The target is a DUF3227 domain-containing protein from a Candidatus Bathyarchaeota archaeon, and the sequence shown may be a single domain of it.

Target sequence: MDEFERLLLKTIDETLRYTFGDVTTQAIYDYLEKKSCPISEIPRKLNTFSIELRMILGTGRRQILGSAAILEKTILKKLCLKLGIEFNEKGPVVFSDYIKKLREVYNHGKVRKF

The site is mostly helical, a mix of hydrophobic and polar side chains. The binder is a nanobody of 119 residues, numbered sequentially along its chain, like the target, rather than by an antibody scheme.

Starting nanobody: QVQLVESGGGLVQAGGSLRLSCAASGSISSNYIMGWYRQAPGKQRELVATILGFGYTGYADSVKGRFTISRDNAKNTVYLQMNSLKPEDTAVYYCRHQIFGADGFPEYWGQGTQVTVSS

This is the structural model for those sequences.
């Protein structure tokens, strides 16, 4: 697991625990594990994570997306802060696409053309 | 706008049982998490049990195996069945409703119901 994925998982965990508390966060993780998305697999199963989070949190009308999107946006903003990257309101709408973009930007910064 | 009313508290002997109810009214949506919290005198409010979509539940270690949370969607009511009660369970029990909306994660609390467990 590389540094980006470690920061992503830490950000997800902190956001869930801050929003819901430890007991509820563990219940979410137990559900995700039954959906073949244990914590260690989240960075490789971002679409599954996003879909199942929406399902367990009761956002059954997918066109709304607001509740899960707000939680995902909070994760993205906190991750951007940890990475030293400014959050882009005009960035990708889909969670996994935004994470992919952040990884690309992060990797370019790690290469250090300076 | 959501209003929450807890009921079912009271005085009970150790080893006994109580069932708490939390009736929700107002702008109810299916995009929510319900939970039971408790606060004993001089202590911080703590999460006791929570219920998520598809009937997934979580419990604090101190109540696992003794407490059961359940939901009746037709009545917009969440229950906490408390069995094998101990004096340490004495507290005011609060129902919490957290809604996920476009503008954030507003939460609502009831006024609380007292549970007193005598030894």
């Amino acid at each position: 697991m590389d540094e980006f994925e470690r920061l992503l998982l830490k950000t997800i965990d902190e956001t869930l625990r801050y929003t819901f508390g430890d007991v509820t966060t563990q219940a979410i993780y137990d559900y995700l594990e039954k959906k073949s998305c244990p914590i260690s697999e989240i960075p490789r199963k971002l679409n599954t994570f996003s879909i199942e989070l929406r399902m367990i949190l009761g956002t059954g009308r997918r066109q709304i997306l607001g509740s899960a999107a707000i939680l995902e946006k909070t994760i993205l903003k906190k991750l951007c802060l940890k990475l030293g990257i400014e959050f882009n309101e005009k960035g990708p709408v889909v969670f996994s696409d935004y994470i992919k973009k952040l990884r690309e930007v992060y990797n370019h910064g790690k290469v250090r053309k300076f | 706008q959501v209003q929450l009313v807890e009921s079912g508290g009271g005085l009970v002997q150790a080893g006994g049982s109580l069932r708490l109810s939390c009736a929700a009214s107002g702008s109810i949506s299916s995009n929510y998490i319900m939970g039971w919290y408790r606060q004993a005198p001089g202590k911080q409010r703590e999460l006791v049990a929570t219920i998520l979509g598809f009937g997934y539940t979580g419990y604090a270690d101190s109540v696992k195996g003794r407490f059961t949370i359940s939901r009746d969607n037709a009545k917009n009511t969440v229950y906490l069945q408390m069995n094998s009660l101990k004096p340490e369970d004495t507290a005011v029990y609060y129902c919490r409703h957290q809604i996920f909306g476009a503008d954030g994660f507003p939460e609502y609390w009831g006024q609380g119901t007292q549970v007193t467990v005598s030894s």

All structures here are computed, and every statement about binding rests on a prediction of the interface, not a measurement.

At the outset, the nanobody's CDR1 lies against target Phe20 and residues 57 to 59. CDR2 spans target Thr24 to Lys34, along with Met55 and Ile56, while CDR3 reaches Thr19, Phe20, Leu57, Ser67 and Ile70. Each mutant is made from, and compared with, the parent sequence, meaning the best design so far. Mutations always refer to the binder.

## Q98V in CDR3

Binder Gln98, which only grazes target Thr19 and Phe20, becomes valine. According to the structural model, Q98V leaves binding about the same. Valine packs against Phe20, a natural partner for a hydrophobic side chain, but this small contact apparently adds little. Gln98 stays.

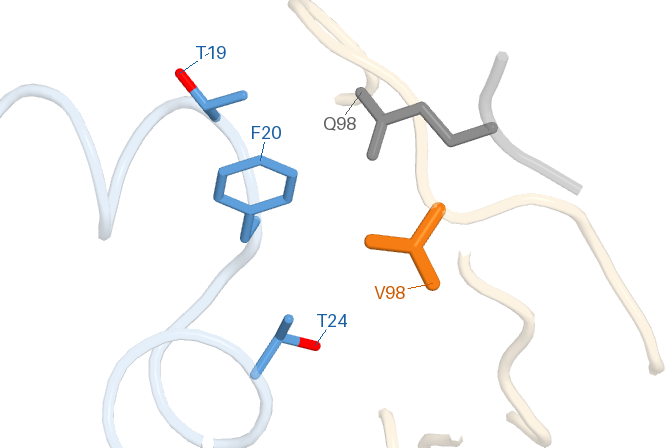
Q98V beside target Thr19, Phe20 and Thr24, with the old side chain gray, the new one orange and target residues blue. Only one of the repeated predictions is pictured each time, with dashes for its possible hydrogen bonds; the text counts only contacts that most of the models share.

## Y56N in CDR2

Asparagine replaces binder Tyr56, which rests on target Tyr31, Lys34 and Ile56. The predicted direction for binding is sharply downward, and the mutant cannot be placed on the target with confidence. A tyrosine ring offers a broad face to aromatic and aliphatic neighbours, which a short polar amide probably cannot cover. Tyr56 is retained.

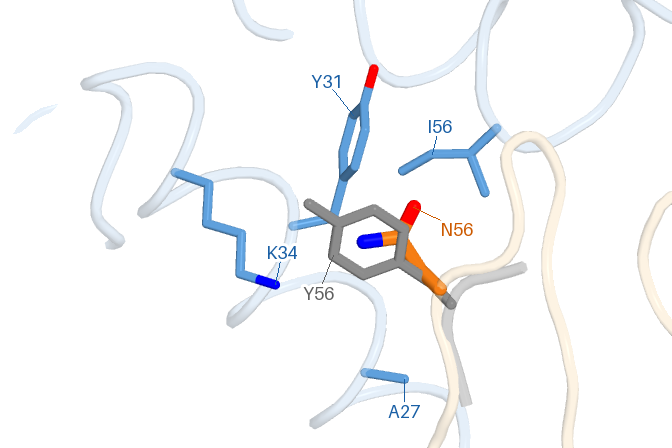
Y56N with target Ala27, Tyr31, Lys34 and Ile56.

## L52Q in CDR2

Binder Leu52 sits against target Ala27, Ile28 and Ile56, and here becomes glutamine. Introducing L52Q should make binding much weaker. No reliable binding arrangement emerges. The size is similar, so the likely difficulty is polarity: these three hydrocarbon side chains offer an amide no hydrogen-bond partner. The parent sequence keeps leucine.

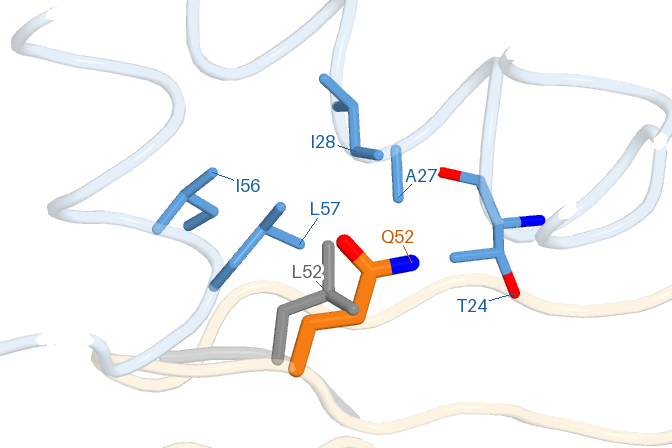
L52Q, overlaid on the parent's pose, with target Ala27, Ile28, Ile56 and Leu57.

## G58N in CDR2

Binder Gly58, in glancing contact with target Val23 and Ala27, becomes asparagine. The predicted outcome is a large loss of affinity, with the position of the nanobody left uncertain. Glycine may let the binder lie close to the target helix, or permit a backbone shape that other residues resist. The mutation is dropped.

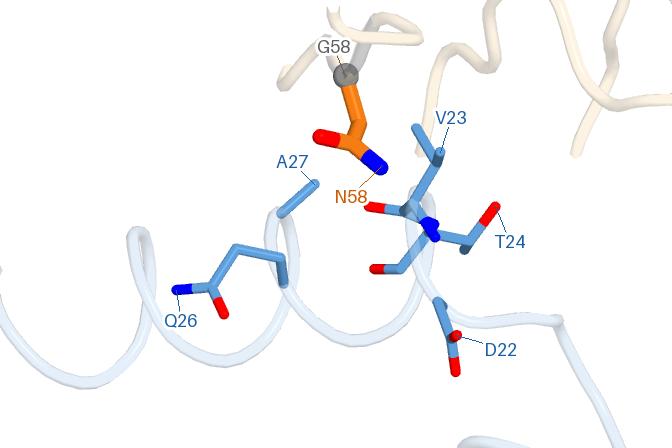
G58N, overlaid on the parent's pose, near target Val23, Thr24, Gln26 and Ala27.

## L52G in CDR2

This mutation removes the side chain of binder Leu52 from between target Ala27, Ile28 and Ile56. With L52G, affinity will probably fall steeply. The model finds no dependable complex. Glycine brings no polar side chain, so the result suggests that this hydrophobic patch needs to be filled, although added loop flexibility may also contribute. Leu52 remains.

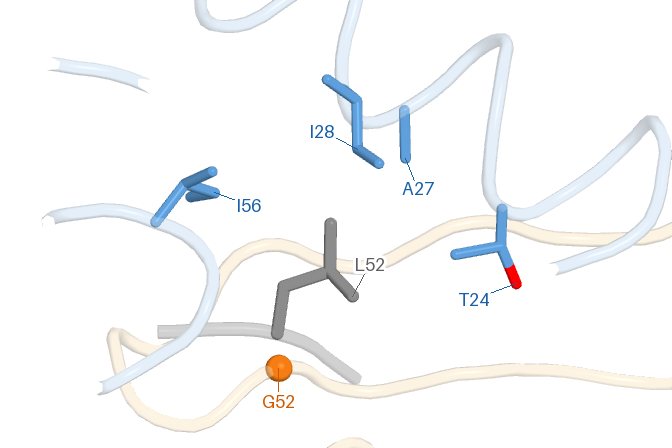
L52G, overlaid on the parent's pose, with target Thr24, Ala27, Ile28 and Ile56.

## I33M in CDR1

Methionine replaces binder Ile33, which packs against target Phe20 and Leu57. With I33M in place, the binder appears in the model to match the parent sequence. Methionine keeps both partners, while binder Phe100 loses target Leu57 and binder Phe105 loses target Ile70. A flexible hydrophobic chain seems acceptable here but offers no advantage, and Ile33 stays.

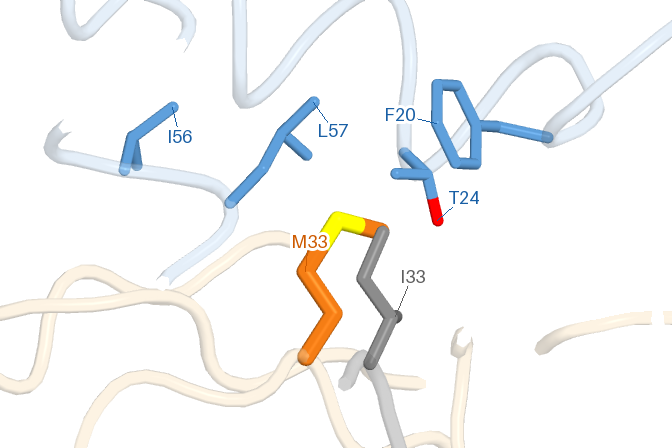
I33M among target Phe20, Thr24, Ile56 and Leu57.

## F100Y in CDR3

Binder Phe100 packs against target Phe20, Leu57 and Ser67, and its backbone hydrogen-bonds to Ser67. The mutation adds a hydroxyl to its ring. According to the structural model, F100Y increases binding.

The nanobody shifts, and Tyr100 now lies against target Thr19, Ile70 and Leu71, with a hydrogen bond to Thr74. Binder Tyr56 gives up target Ile56, and binder Phe105 gives up Ile70. Tyrosine plausibly suits a hydrophobic surface with a polar rim, but the gain may belong to the whole rearrangement rather than to one bond. This mutant becomes the parent sequence.

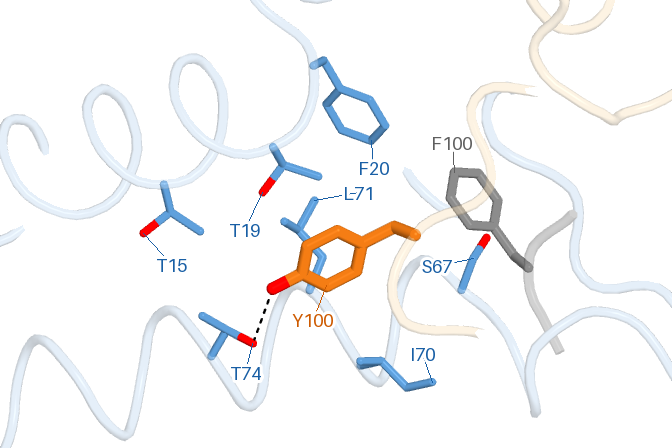
F100Y, with the old binder overlaid on the new pose, near target Thr19, Phe20, Ser67, Ile70, Leu71 and Thr74.

## L52T in CDR2

Threonine takes the place of binder Leu52 against target Ala27, Ile28 and Ile56. Predicted binding moves steeply downward, and no trustworthy pose is found. Threonine is both shorter and more polar than leucine. Taken with glutamine and glycine, it suggests that the position needs bulk and hydrophobic character together. Leucine is kept.

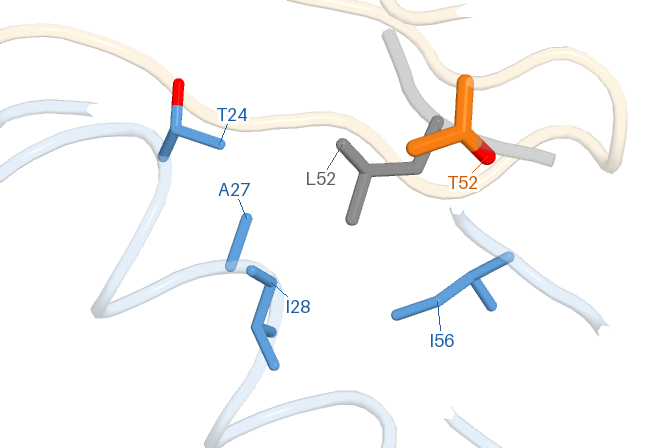
L52T, overlaid on the parent's pose, with target Thr24, Ala27, Ile28 and Ile56.

## T57W in CDR2

Binder Thr57, which just brushes target Ala27, becomes tryptophan. Adding T57W should weaken binding greatly. The mutant has no well-defined placement on the target. So slight an original contact does not explain the loss, though the large ring may disturb the segment between binder Tyr56 and Gly58. Thr57 stays.

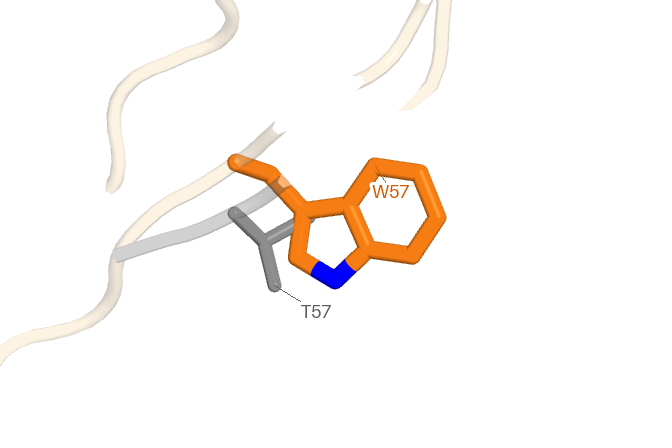
T57W, with no target residue close enough to be drawn.

## Y100R in CDR3

Arginine replaces binder Tyr100, which lies on target Thr19, Ile70 and Leu71 and hydrogen-bonds to Thr74. The prediction for Y100R is essentially no change in affinity.

Arg100 makes no persistent target contact. Elsewhere, binder Tyr56 regains target Ile56 and binder Gln98 packs against target Thr24, which binder Ile33 no longer touches. These adjustments may compensate, but the contacts do not fully explain the tie. The tyrosine's interactions are evidently dispensable in the model. With no gain, Tyr100 remains.

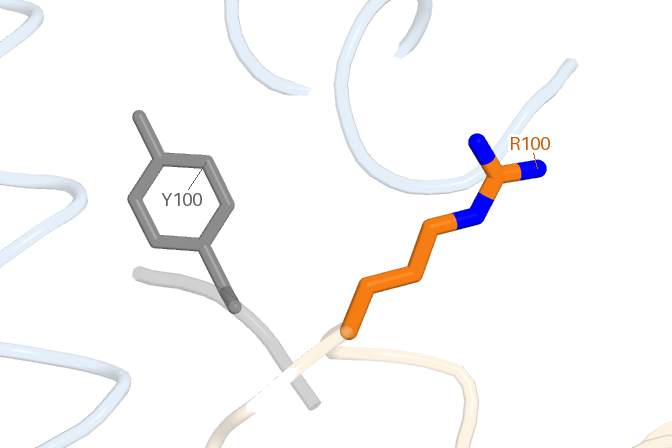
Y100R, with the old binder overlaid on the new pose and no target residue close enough to be drawn.

## S29D in CDR1

Binder Ser29, which has no lasting contact with the target, becomes aspartate. With this mutation, affinity will probably stay about where it is.

Asp29 meets target Arg61, and binder Tyr56 gains packing on target Asp30 and hydrogen bonds to the backbones of Asp30 and Tyr31. However, binder Asn31 loses its backbone hydrogen bond with target Gly58, and binder Ile33 loses Thr24. These changes may cancel, and opposite charges at an exposed edge often contribute little because water competes for both. Ser29 is retained.

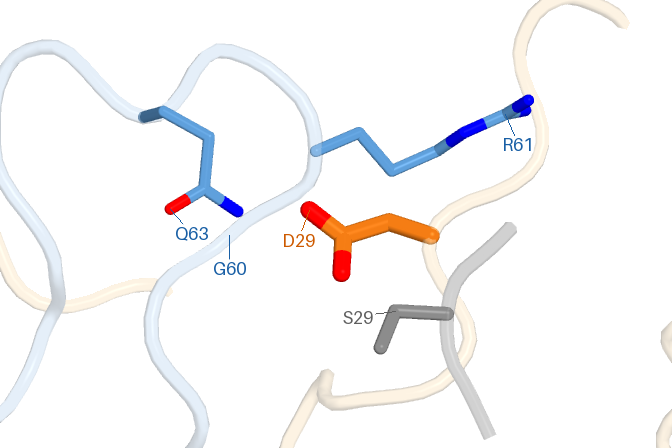
S29D near target Gly60, Arg61 and Gln63.

## G58M in CDR2

Methionine is placed at binder Gly58, which lightly touches target Val23 and Ala27. Carrying G58M, the binder appears in the model to fall far short of the parent sequence. Its docking is unresolved. Since a hydrophobic side chain fares as poorly as a polar one, space or backbone geometry is the likelier constraint. Gly58 stays.

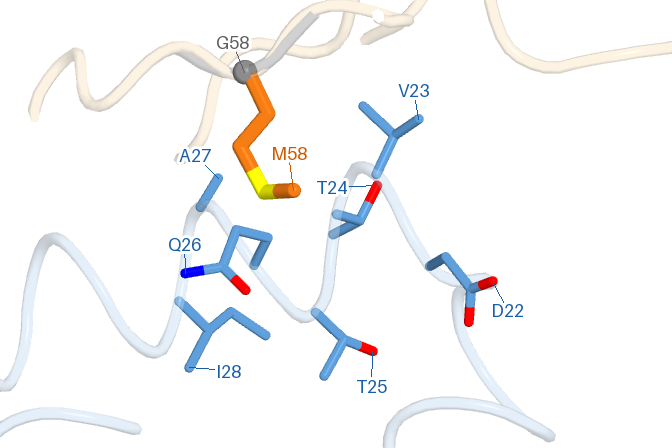
G58M, overlaid on the parent's pose, beside target Asp22 through Ile28.

## Q98N in CDR3

In the current parent sequence, binder Gln98 packs against target Phe20 and hydrogen-bonds to both its backbone and Thr24. Asparagine shortens it by one carbon. According to the structural model, Q98N decreases binding.

Asn98 only skims target Thr19 and Phe20, and both hydrogen bonds are gone, probably because the amide no longer reaches. Valine was tolerated earlier, but that was before the shift in pose, when Gln98 made neither bond. Glutamine is kept.

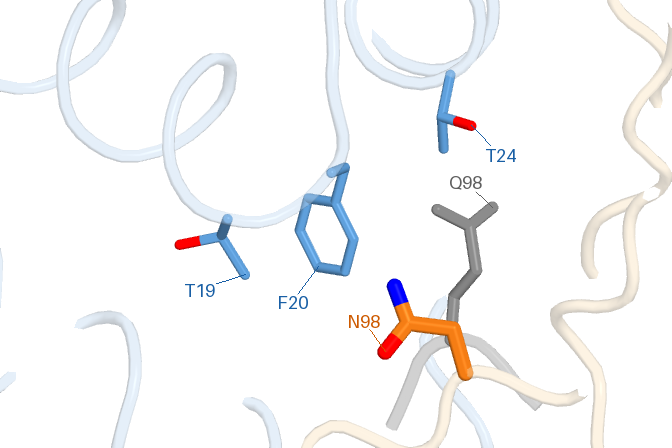
Q98N with target Thr19, Phe20 and Thr24.

## F54V in CDR2

Binder Phe54, now packing only against target Met55, becomes valine. The predicted direction for binding is upward.

Val54 touches both Met55 and Tyr31 of the target. Binder Tyr56 gains target Asp30, while binder Asn31 loses its backbone hydrogen bond with target Gly58. A compact hydrophobic side chain may settle between these neighbours more easily than a ring. F54V joins F100Y in the parent sequence.

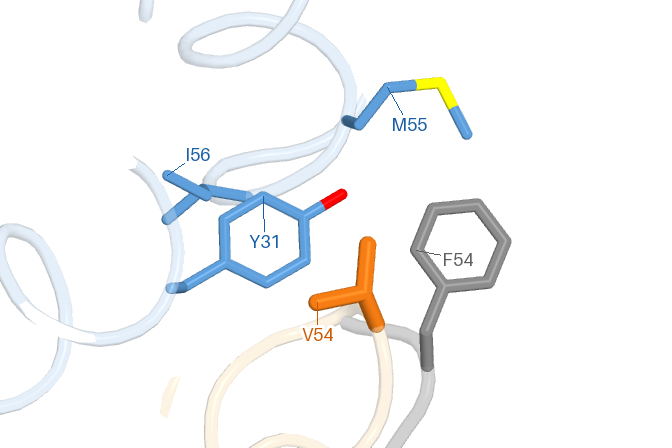
F54V with target Tyr31, Met55 and Ile56.

## I33Y in CDR1

Tyrosine replaces binder Ile33, which now rests on target Phe20, Thr24 and Leu57. Introducing I33Y should make binding weaker. Tyr33 keeps all three partners, but binder Asn31 loses its packing against target Gly58. Given the tolerance for methionine, a rigid ring may be too bulky here and displace the neighbouring loop. Ile33 remains.

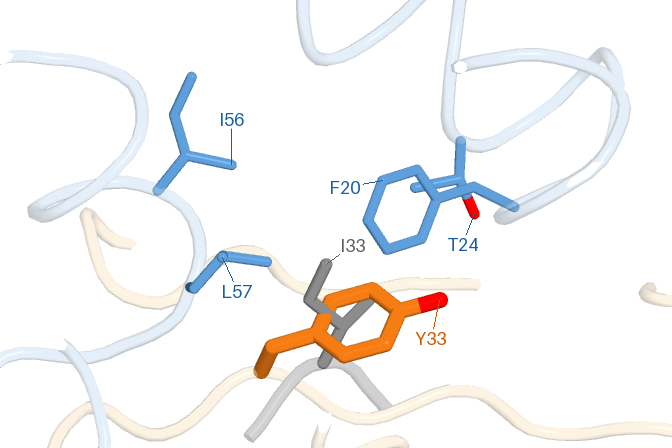
I33Y among target Phe20, Thr24, Ile56 and Leu57.

## G53A in CDR2

Binder Gly53 forms a backbone-to-backbone hydrogen bond with target Ile56, and the mutation gives it a methyl group. The predicted outcome is a gain of affinity.

Ala53 preserves the bond. Binder Leu52 adds target Tyr31 and binder Tyr56 adds target Ala27, although binder Asn31 no longer packs against target Gly58. The new packing comes from neighbours, so alanine may act by restricting the loop to a shape that fits. G53A is carried forward.

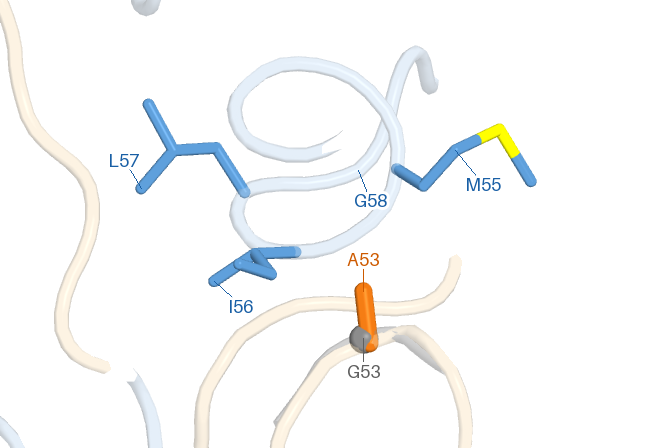
G53A beside target Met55, Ile56, Leu57 and Gly58.

## F105L in CDR3

Binder Phe105, which leans on target Thr19, becomes leucine. With F105L, affinity will probably hold steady. Leu105 has no consistent target contact, which suggests that the ring's contribution is minor. The parent sequence keeps Phe105.

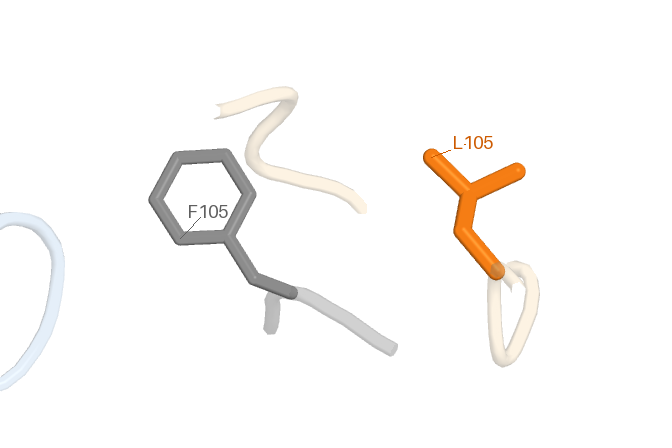
F105L, with the old binder overlaid on the new pose and no target residue close enough to be drawn.

## The resulting interface

The best design is G53A/F54V/F100Y. It is predicted to bind far better than the starting nanobody, with a confidently modelled interface.

Final nanobody: QVQLVESGGGLVQAGGSLRLSCAASGSISSNYIMGWYRQAPGKQRELVATILAVGYTGYADSVKGRFTISRDNAKNTVYLQMNSLKPEDTAVYYCRHQIYGADGFPEYWGQGTQVTVSS

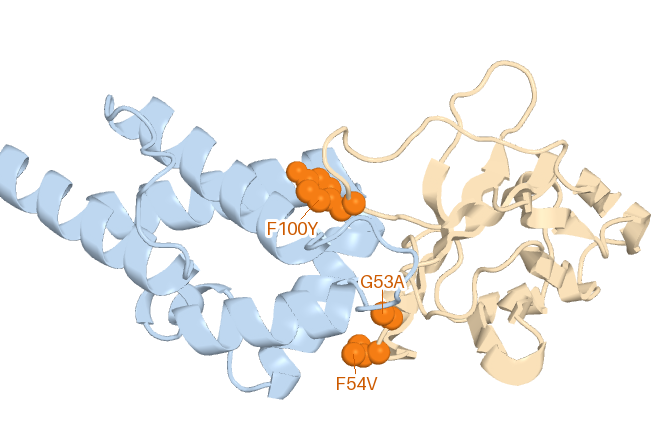
The whole final complex, with the target pale blue, the binder pale orange and the side chains that differ from the start as orange spheres.

The predictions favor an interface centred on CDR2. Binder position 52 calls for a sizeable hydrophobic side chain, leucine, against target Ala27, Ile28, Tyr31 and Ile56. Alanine at 53 keeps the backbone bond to target Ile56, compact valine at 54 meets Tyr31 and Met55, and tyrosine at 56 covers Ala27, Asp30, Tyr31 and Lys34. Binder Leu47 and Thr50, both untested, complete this face at target Val23 and Thr24.

Around target Phe20, the predictions favor an aliphatic residue at binder position 33 and the reach of glutamine at 98. Tyrosine at 100, lying on target Thr19, Ile70 and Leu71 and bonded to Thr74, is preferred to phenylalanine, though arginine does about as well. Positions 29 and 105 tolerate the changes tried.

The predictions warn most strongly against small or polar residues at binder position 52, asparagine at 56, tryptophan at 57 and added side chains at 58, and less severely against tyrosine at 33 or a shortened amide at 98.